The target is ribosomal protein S18 acetylase RimI from Paraburkholderia.

Target sequence: MNDESVVVIVRREDPCTLDGRMLVDEAAACAALYAEDGGQARFCVDDVRSSRSAFVIARAVDGHAIGCGALRRLSFEVAELKRIYRRPEWRGVGALILTFLETAAHDLGYRRVVLQTREANRRAIAFYQRHGYTTTEPFGDYAGVGDARCFMKALPPPREM

Starting minibinder sequence: MIEIYSIFFNGKVITVIQINKKSEKKILKKFKKALEELMKEYGAKEYSIEKTPDGDFKVFVKI

Here is the predicted structure of the unmutated complex.
């Protein structure tokens, strides 16, 4: 590991701020490179402004934004991750975003986390597989989307509290 | 060496921080400053640190 990016901080932030909107737009542009269908899988900021959701921004210690991720409710026991994104020059940030979102999903009482990427996005597929995700049945709007690869990861049992 | 700190308030994760321990005192100072600012934001006066079996850390801050 080089010394260029030695402290990265991931926190909940409002997706409607300038940085949040820019990162979400960048994530959408990156996702579009791999998607063949035009109007599916829109990200709705209202999905991450509720009590059982989260939107996070990863920042360098000097405060500049470098990545984002979102967690929304799919069902009582299942959370969906969306818009997992890092700016290209910031390696390793995806793992931090996953750590936050998976921990937050556990805190919120979810039993499983699901997500989707496209078959053409080989780097994302490898990334999620390295982090313990396994292929699952298409969920939500991805049923019948032939180039969608859906993943799941089980969470530990809920804590007492 | 890369260390990951998950910081909790009232049983919920509020921040995750990655540190590269190869770096010298500058990085520790930045981490301490980030933790202090976070504690002020939440009104926390105390914290404890727990090392996980994976070699990462959990930090529990409280009032």
């Amino acid at each position: 590991m080089n010394d260029e990016s030695v402290v990265v901080i991931v926190r909940r932030e409002d997706p409607c701020t300038l940085d949040g909107r820019m990162l979400v737009d960048e994530a959408a542009a990156c996702a579009a490179l791999y998607a063949e269908d035009g109007g599916q899988a829109r990200f709705c900021v209202d999905d991450v402004r509720s009590s059982r959701s989260a939107f996070v921004i990863a920042r360098a210690v000097d405060g500049h934004a470098i990545g984002c991720g979102a967690l929304r409710r799919l069902s009582f026991e299942v959370a969906e991750l969306k818009r997992i994104y890092r700016r290209p020059e910031w390696r390793g940030v995806g793992a931090l975003i996953l750590t936050f979102l998976e921990t937050a999903a556990h805190d919120l009482g979810y039993r499983r986390v699901v997500l989707q990427t496209r078959e053409a996005n080989r780097r994302a597929i490898a990334f999620y597989q390295r982090h313990g995700y396994t292929t699952t049945e298409p969920f939500g709007d991805y049923a019948g989307v032939g180039d969608a690869r859906c993943f799941m990861k089980a969470l530990p049992p809920p804590r007492e509290m | 060496m890369i260390e990951i700190y998950s910081i909790f308030f009232n049983g919920k994760v509020i921040t995750v921080i990655q540190i590269n321990k190869k770096s010298e005192k500058k990085i520790l100072k930045k981490f301490k400053k980030a933790l202090e600012e976070l504690m002020k934001e939440y009104g926390a006066k105390e914290y404890s640190i727990e090392k996980t079996p994976d070699g990462d850390f959990k930090v529990f801050v409280k009032i």

Every structure and binding outcome here is a computed prediction, and none has been measured in an experiment.

Could the swap Q18K boost the binder's affinity for the target?

Prediction: No, it likely reduces binding sharply. In the starting design, Q18 on binder strand 2 makes a backbone-to-backbone hydrogen bond with target V8 and rests against target L96. With lysine there, the binder can no longer be placed on the target with confidence. Lysine offers the same backbone, so the trouble may be its charge beside a nonpolar leucine. The starting design remains the baseline.

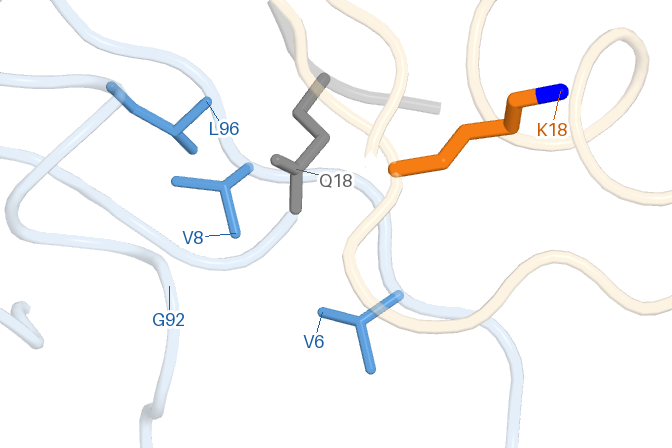
Q18K with target V6, V8, G92 and L96, showing the old side chain in gray, the new one in orange and target residues in blue. In every panel, a dashed line is a polar contact in that particular model; the text goes by what most predictions agree on, which may be fewer bonds.

Does K12L/I49M make this a better binder?

Prediction: No, a far worse one. Binder K12, on strand 2, lies against target D107, while I49, on strand 3, has no lasting contact with the target. The mutant has no reliable docked position. Losing a positive charge near an aspartate could matter, as could disturbing the binder's own fold, but neither swap is tested alone. Both are dropped.

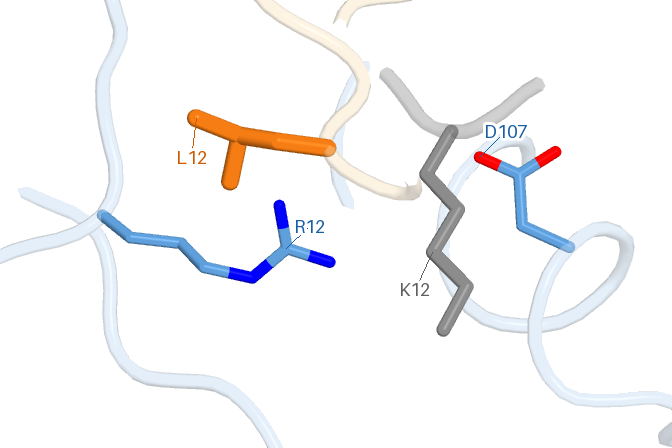
K12L, overlaid on the baseline's pose, with target R12 and D107.

Is the G11D/T15A mutant's binding stronger or weaker?

Prediction: Much stronger. In a binder loop, G11 makes a backbone hydrogen bond to target R159, whereas D11 only grazes target D107 and R159. On strand 2, T15 presses against target R11, which the smaller alanine merely brushes. Meanwhile L38, on the binder's helix, gains contact with R11. Trimming position 15 may let that arginine settle against the helix, though the credit cannot be divided between the swaps. This mutant becomes the baseline.

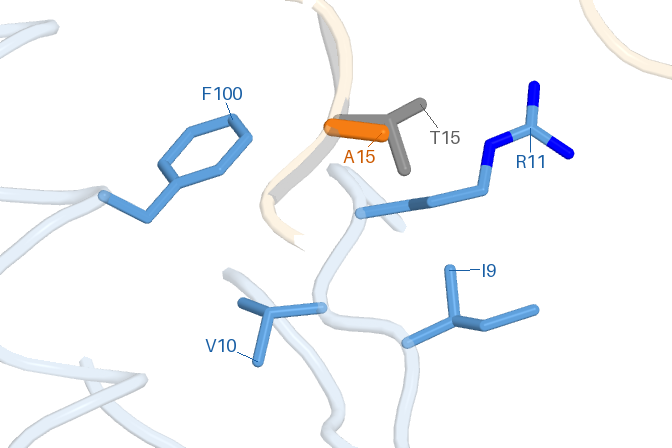
T15A with target I9, V10, R11 and F100.

Could I14L raise the binder's affinity?

Prediction: No, it likely reduces binding. On binder strand 2, I14 only skims target V10, R11 and F100. Leucine does much the same and also brushes target R12, so the contacts do not explain the loss. One possibility is that isoleucine, which branches next to the backbone, suits a strand better. The baseline keeps I14.

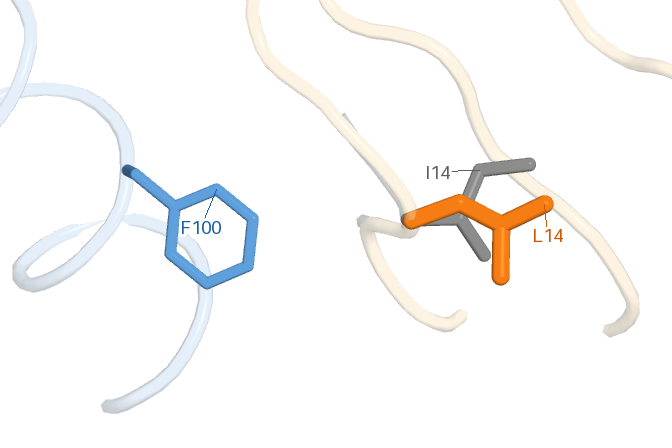
I14L with target F100.

Does V13L/L38R improve the binder?

Prediction: No, it makes a far worse one. Binder V13, on strand 2, nestles against target F100, T103 and A104, and its backbone hydrogen-bonds to target R12 and D107. Leucine loses the A104 contact and the D107 bond. On the helix, R38 gives up leucine's contact with target R11. The salt bridge from binder E41 to R11 also disappears, as does binder K30's contact with target V61. Repulsion between the two arginines is a plausible contributor. Neither swap is kept.

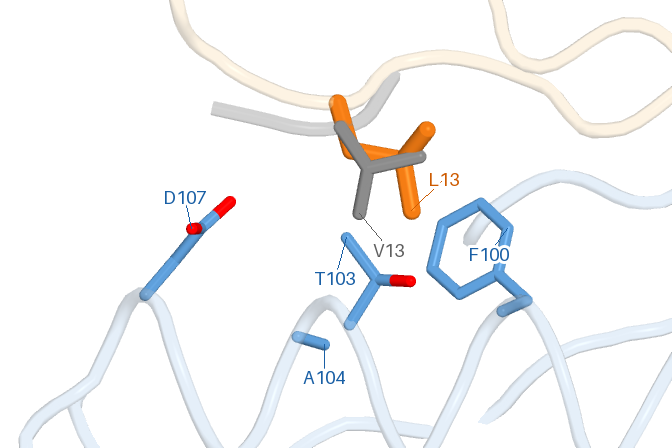
V13L with target F100, T103, A104 and D107.

Which word fits the binding of I4V/I14T/E41R, stronger or weaker?

Prediction: Weaker, by a wide margin. On the binder's strands, V4 still reaches target L96, and T14 stays as peripheral as I14. The clearest change is on the helix, where reversing the charge at 41 removes the salt bridge to target R11. Binder L38 also loses R11, which now lies against A15, and binder K30 loses target V61. The charge reversal is the leading suspect, although it is not isolated. The baseline stands.

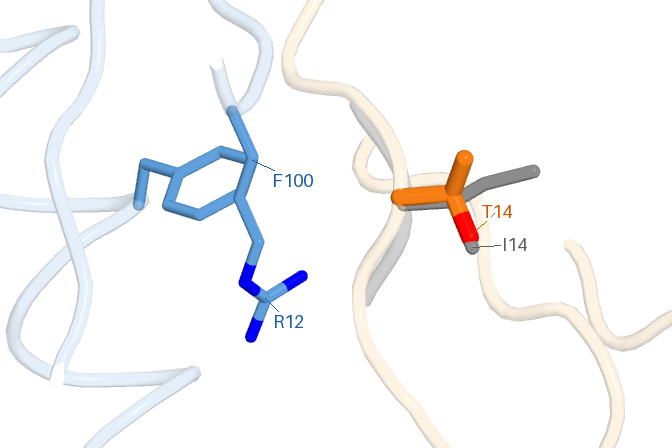
I14T with target R12 and F100.

Could F8L/V13K/K30W tighten binding?

Prediction: No, binding likely stays level. On binder strand 1, L8 loses the phenylalanine's contact with target T103. K13 keeps target F100, T103 and the backbone bond to D107, but loses A104 and the bond to R12. On the helix, where K30 meets only target V61, the broad tryptophan covers V7, I9 and V61 and hydrogen-bonds to the V61 backbone. Among other shifts, binder K26 gains a salt bridge with target E4. Gains and losses may cancel, and the swaps are not carried forward.

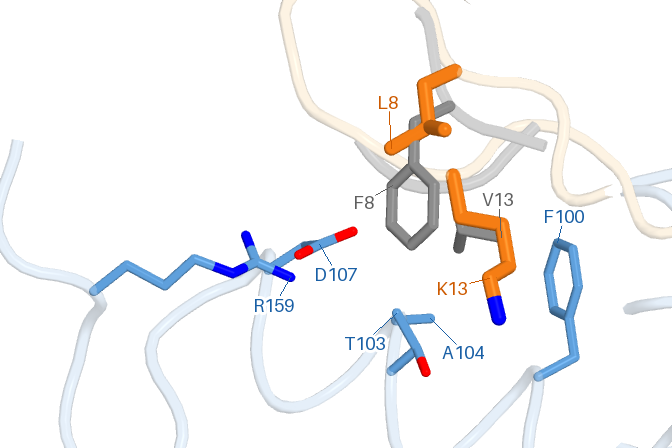
V13K and F8L with target F100, T103, A104, D107 and R159.

Does K30I make a better binder?

Prediction: No, it is about the same. Isoleucine on the binder's helix keeps the contact with target V61 and adds target V7. A nonpolar side chain is a reasonable match for these valines, yet the extra contact brings no evident benefit. The baseline keeps K30.

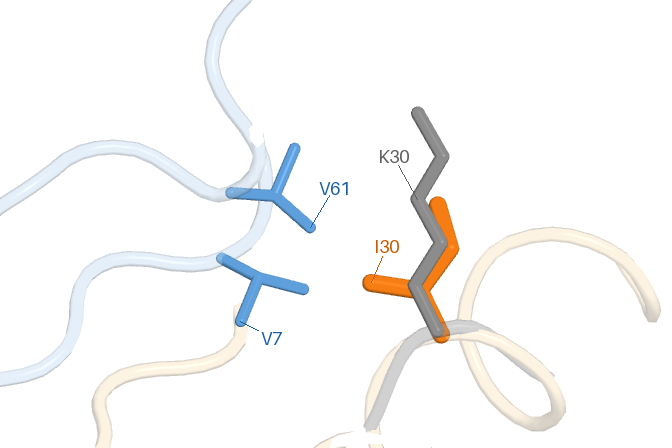
K30I with target V7 and V61.

Is binding stronger or weaker with I17V/Q18E/F31L?

Prediction: Weaker. On binder strand 2, V17 still meets target I9, and E18 retains both the backbone bond with target V8 and the contact with L96. On the helix, L31 sits against target V7, which F31 only grazes. These contacts do not account for the decline. A smaller nonpolar surface at 17 or a charge beside L96 might contribute. The mutant is set aside.

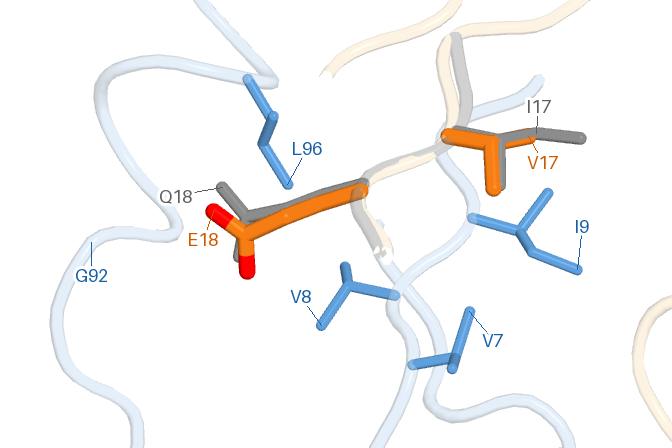
Q18E and I17V with target V7, V8, I9, G92 and L96.

Could L38M/E41N boost affinity for the target?

Prediction: No, it likely reduces binding. Both positions on the binder's helix engage target R11 in the baseline. Methionine hardly reaches it, and neutral asparagine cannot replace glutamate's salt bridge. R11 lies against binder A15 instead. This suggests that the arginine is best served by a leucine alongside it and a negative charge at its tip. The baseline is unchanged.

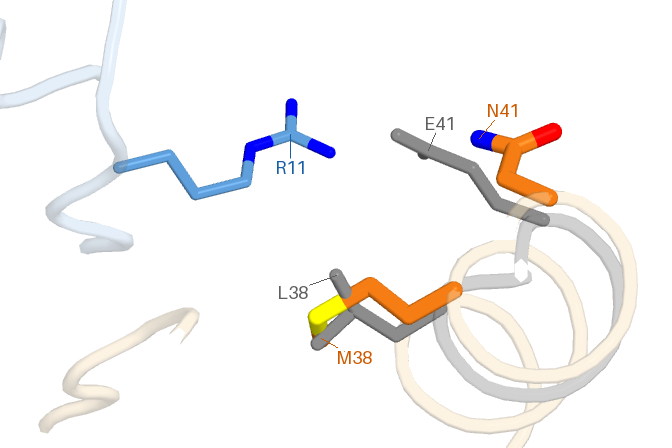
L38M and E41N with target R11.

Does E46K give a better binder?

Prediction: No, it is essentially no different. Position 46 is on binder strand 3, and neither glutamate nor lysine there makes a lasting contact with the target. A charge reversal probably matters little when it has no partner across the interface. E46 stays.

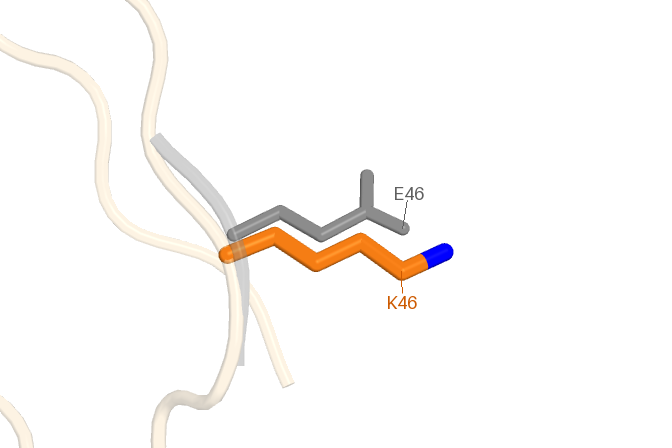
E46K, with no target residue near enough to draw.

Which describes the K12M mutant's binding, stronger or weaker?

Prediction: Neither; about equal. In the current baseline, binder K12 only brushes target D107. Methionine settles against both D107 and L108 on the target's helix, the latter a natural partner for a flexible nonpolar chain. The positive charge thus seems dispensable in this design, but the added contact gives no clear advantage. The baseline stays as it is.

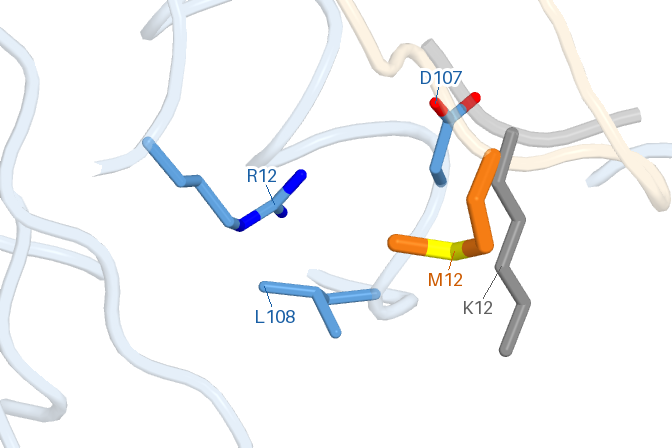
K12M with target R12, D107 and L108.

Could A15F/I17E strengthen the binder's hold on the target?

Prediction: No, it likely weakens binding greatly. On binder strand 2, A15 sits lightly by target I9, V10, R11 and F100, while I17 leans on target I9. The mutant cannot be docked with any confidence, so its contacts are unknown. A bulky ring at 15 may crowd the paired strands, and glutamate at 17 would put a charge against a nonpolar partner. Both swaps are discarded.

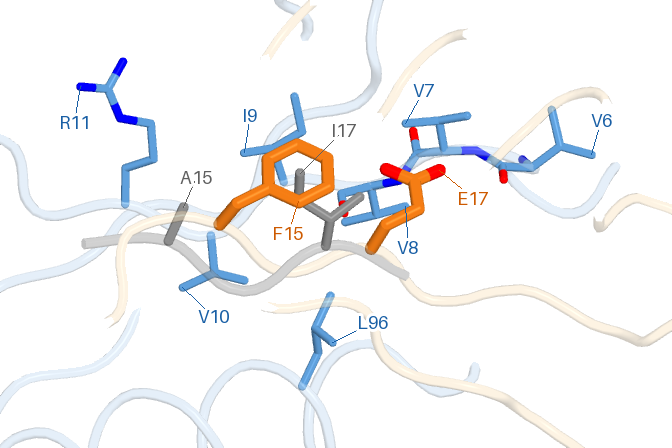
A15F and I17E, overlaid on the baseline's pose, with target V6 through R11 and L96.

Does S6R/K12M/N20K make this a better binder?

Prediction: Yes, it does. On binder strand 1, S6 scarcely reaches target T99, but the longer arginine lies along T99 and T103 and hydrogen-bonds to T103. M12 again meets target D107 and L108. On strand 2, K20 loses asparagine's contact with target E4 and its backbone bond with V6, and binder V16 loses target L96. Since K12M alone is level and position 20 sheds contacts, S6R is the likeliest source of the gain, though it is never tested alone. All three swaps enter the baseline.

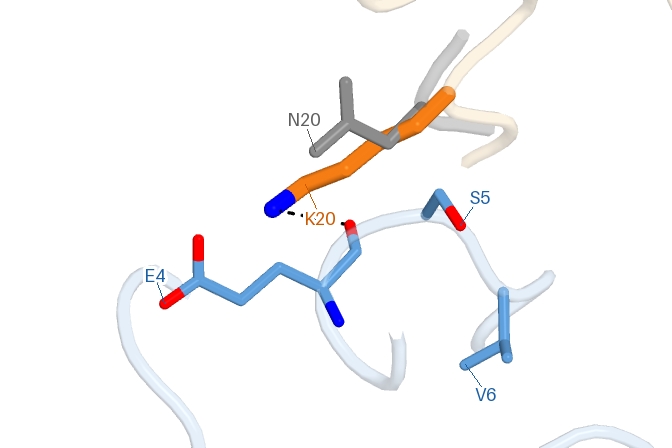
N20K with target E4, S5 and V6.

Is the L38K mutant's binding stronger or weaker?

Prediction: Much weaker. Lysine on the binder's helix loses leucine's contact with target R11, and binder E41 loses its salt bridge to the same arginine. New contacts from binder strand 2 to target S5, V7 and L96 do not compensate. This single swap shows that position 38 matters and, together with the earlier mutant carrying L38R, suggests that a positive charge here repels R11. The baseline keeps L38.

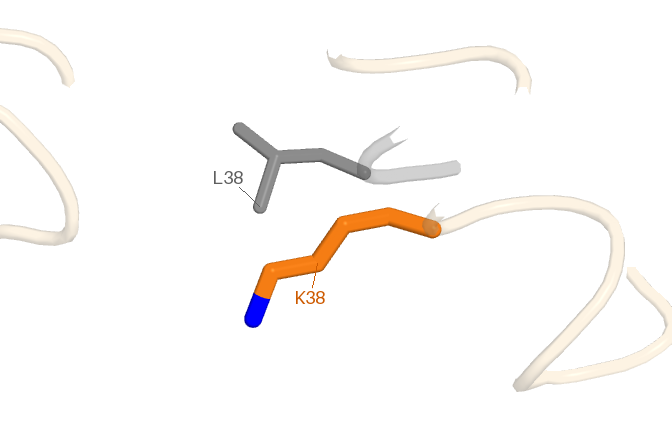
L38K, with the baseline binder overlaid on the mutant's pose and no target residue near enough to draw.

Could I4M increase affinity?

Prediction: No, binding likely stays level. On binder strand 1, methionine trades isoleucine's contact with target L96 for one with T99, a turn along the same helix. Binder V16 picks up L96, so that surface appears to stay covered either way. I4 is retained.

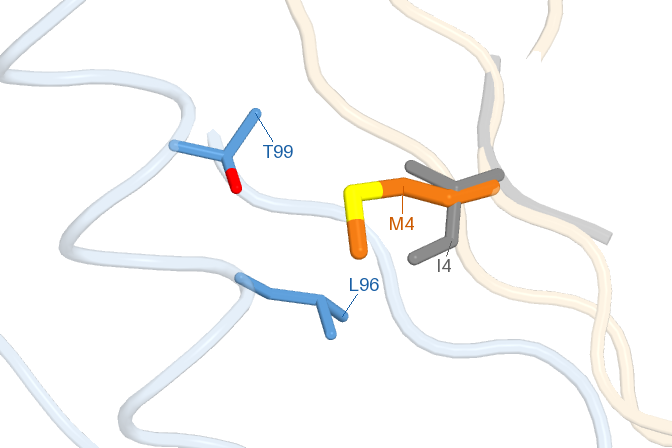
I4M with target L96 and T99.

Does K20R/T52R/F60Y improve the binder?

Prediction: No, it is about the same. Binder K20 only grazes target S5 and V6, whereas R20 forms a salt bridge with target D3, rests on V6 and restores the backbone bond to it. Binder positions 52 and 60, on strands 3 and 4, make no lasting target contact before or after. The salt bridge may be worth little because D3 is near the end of the target chain, where residues are often mobile. None of these swaps is adopted.

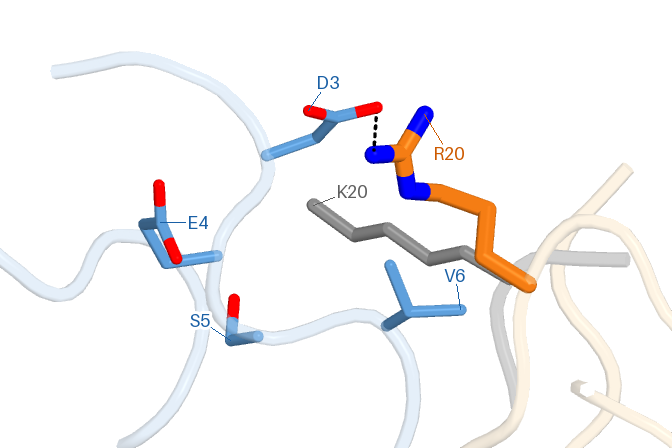
K20R with target D3, E4, S5 and V6.

Which word fits the K21S mutant's binding, stronger or weaker?

Prediction: Stronger. On binder strand 2, K21 has no steady partner on the target. Serine tucks against target S5 and hydrogen-bonds to it, while binder I19 gains contact with target V7. A short polar side chain may let this end of the strand lie closer to the target. This mutant becomes the baseline.

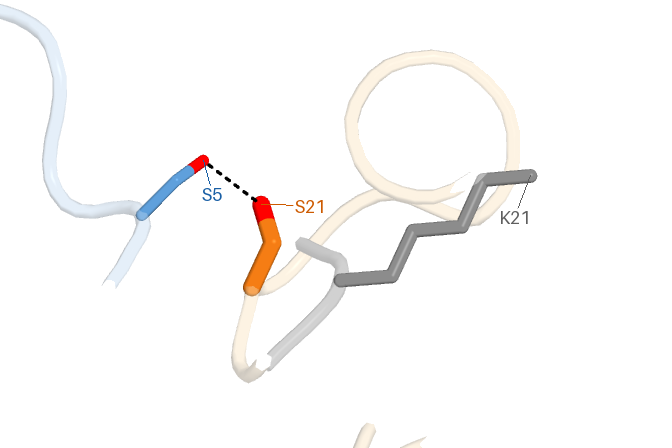
K21S with target S5.

The best design overall carries S6R/G11D/K12M/T15A/N20K/K21S. It is predicted to bind far better than the starting design, and its interface is modelled with confidence.

Final sequence: MIEIYRIFFNDMVIAVIQIKSKSEKKILKKFKKALEELMKEYGAKEYSIEKTPDGDFKVFVKI

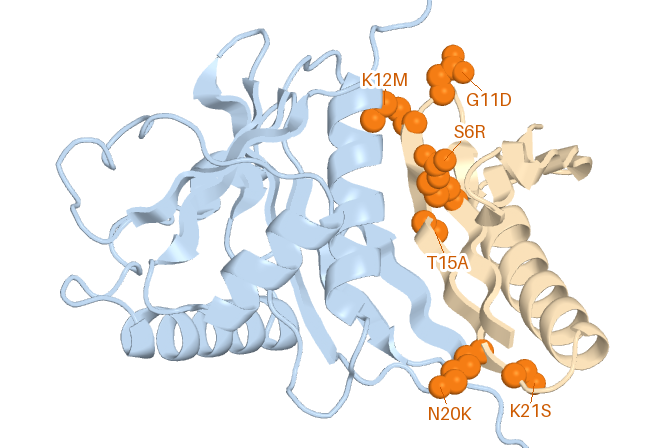
The whole final complex, with the target in pale blue, the binder in pale orange and side chains that differ from the start as orange spheres.

For this target, the predictions favor a binder strand that pairs with the target's strand, here through backbone hydrogen bonds from binder V16, Q18 and K20 to target V10, V8 and V6. The bond at position 20 comes and goes between models but is present in the final one. Nonpolar side chains flank this pairing: binder I17 and I19 meet target I9 and V7, while binder I4, F8, M12, V13 and V16 cover the target's helix from L96 to L108. Binder V13 also makes backbone hydrogen bonds to target R12 and D107.

They also favor holding target R11 from the binder's helix, with leucine at 38 and negatively charged glutamate at 41. A small hydrogen-bonding residue at binder position 21 suits target S5. A small residue at 15 and a long hydrogen-bond donor at 6, reaching target T103, both accompany predicted gains, although each arrives with other swaps.

The clearest things to avoid in the binder are a positive charge at 38 and lysine at 18. The predictions also prefer isoleucine to leucine at 14. Combined swaps warn, less directly, against losing the acid at 41, adding bulk at 15, or placing glutamate at 17 or 18. Extra contacts at binder positions 12, 20 and 30 appear in mutants whose predicted binding stays level, so a new contact is not enough reason to keep a swap.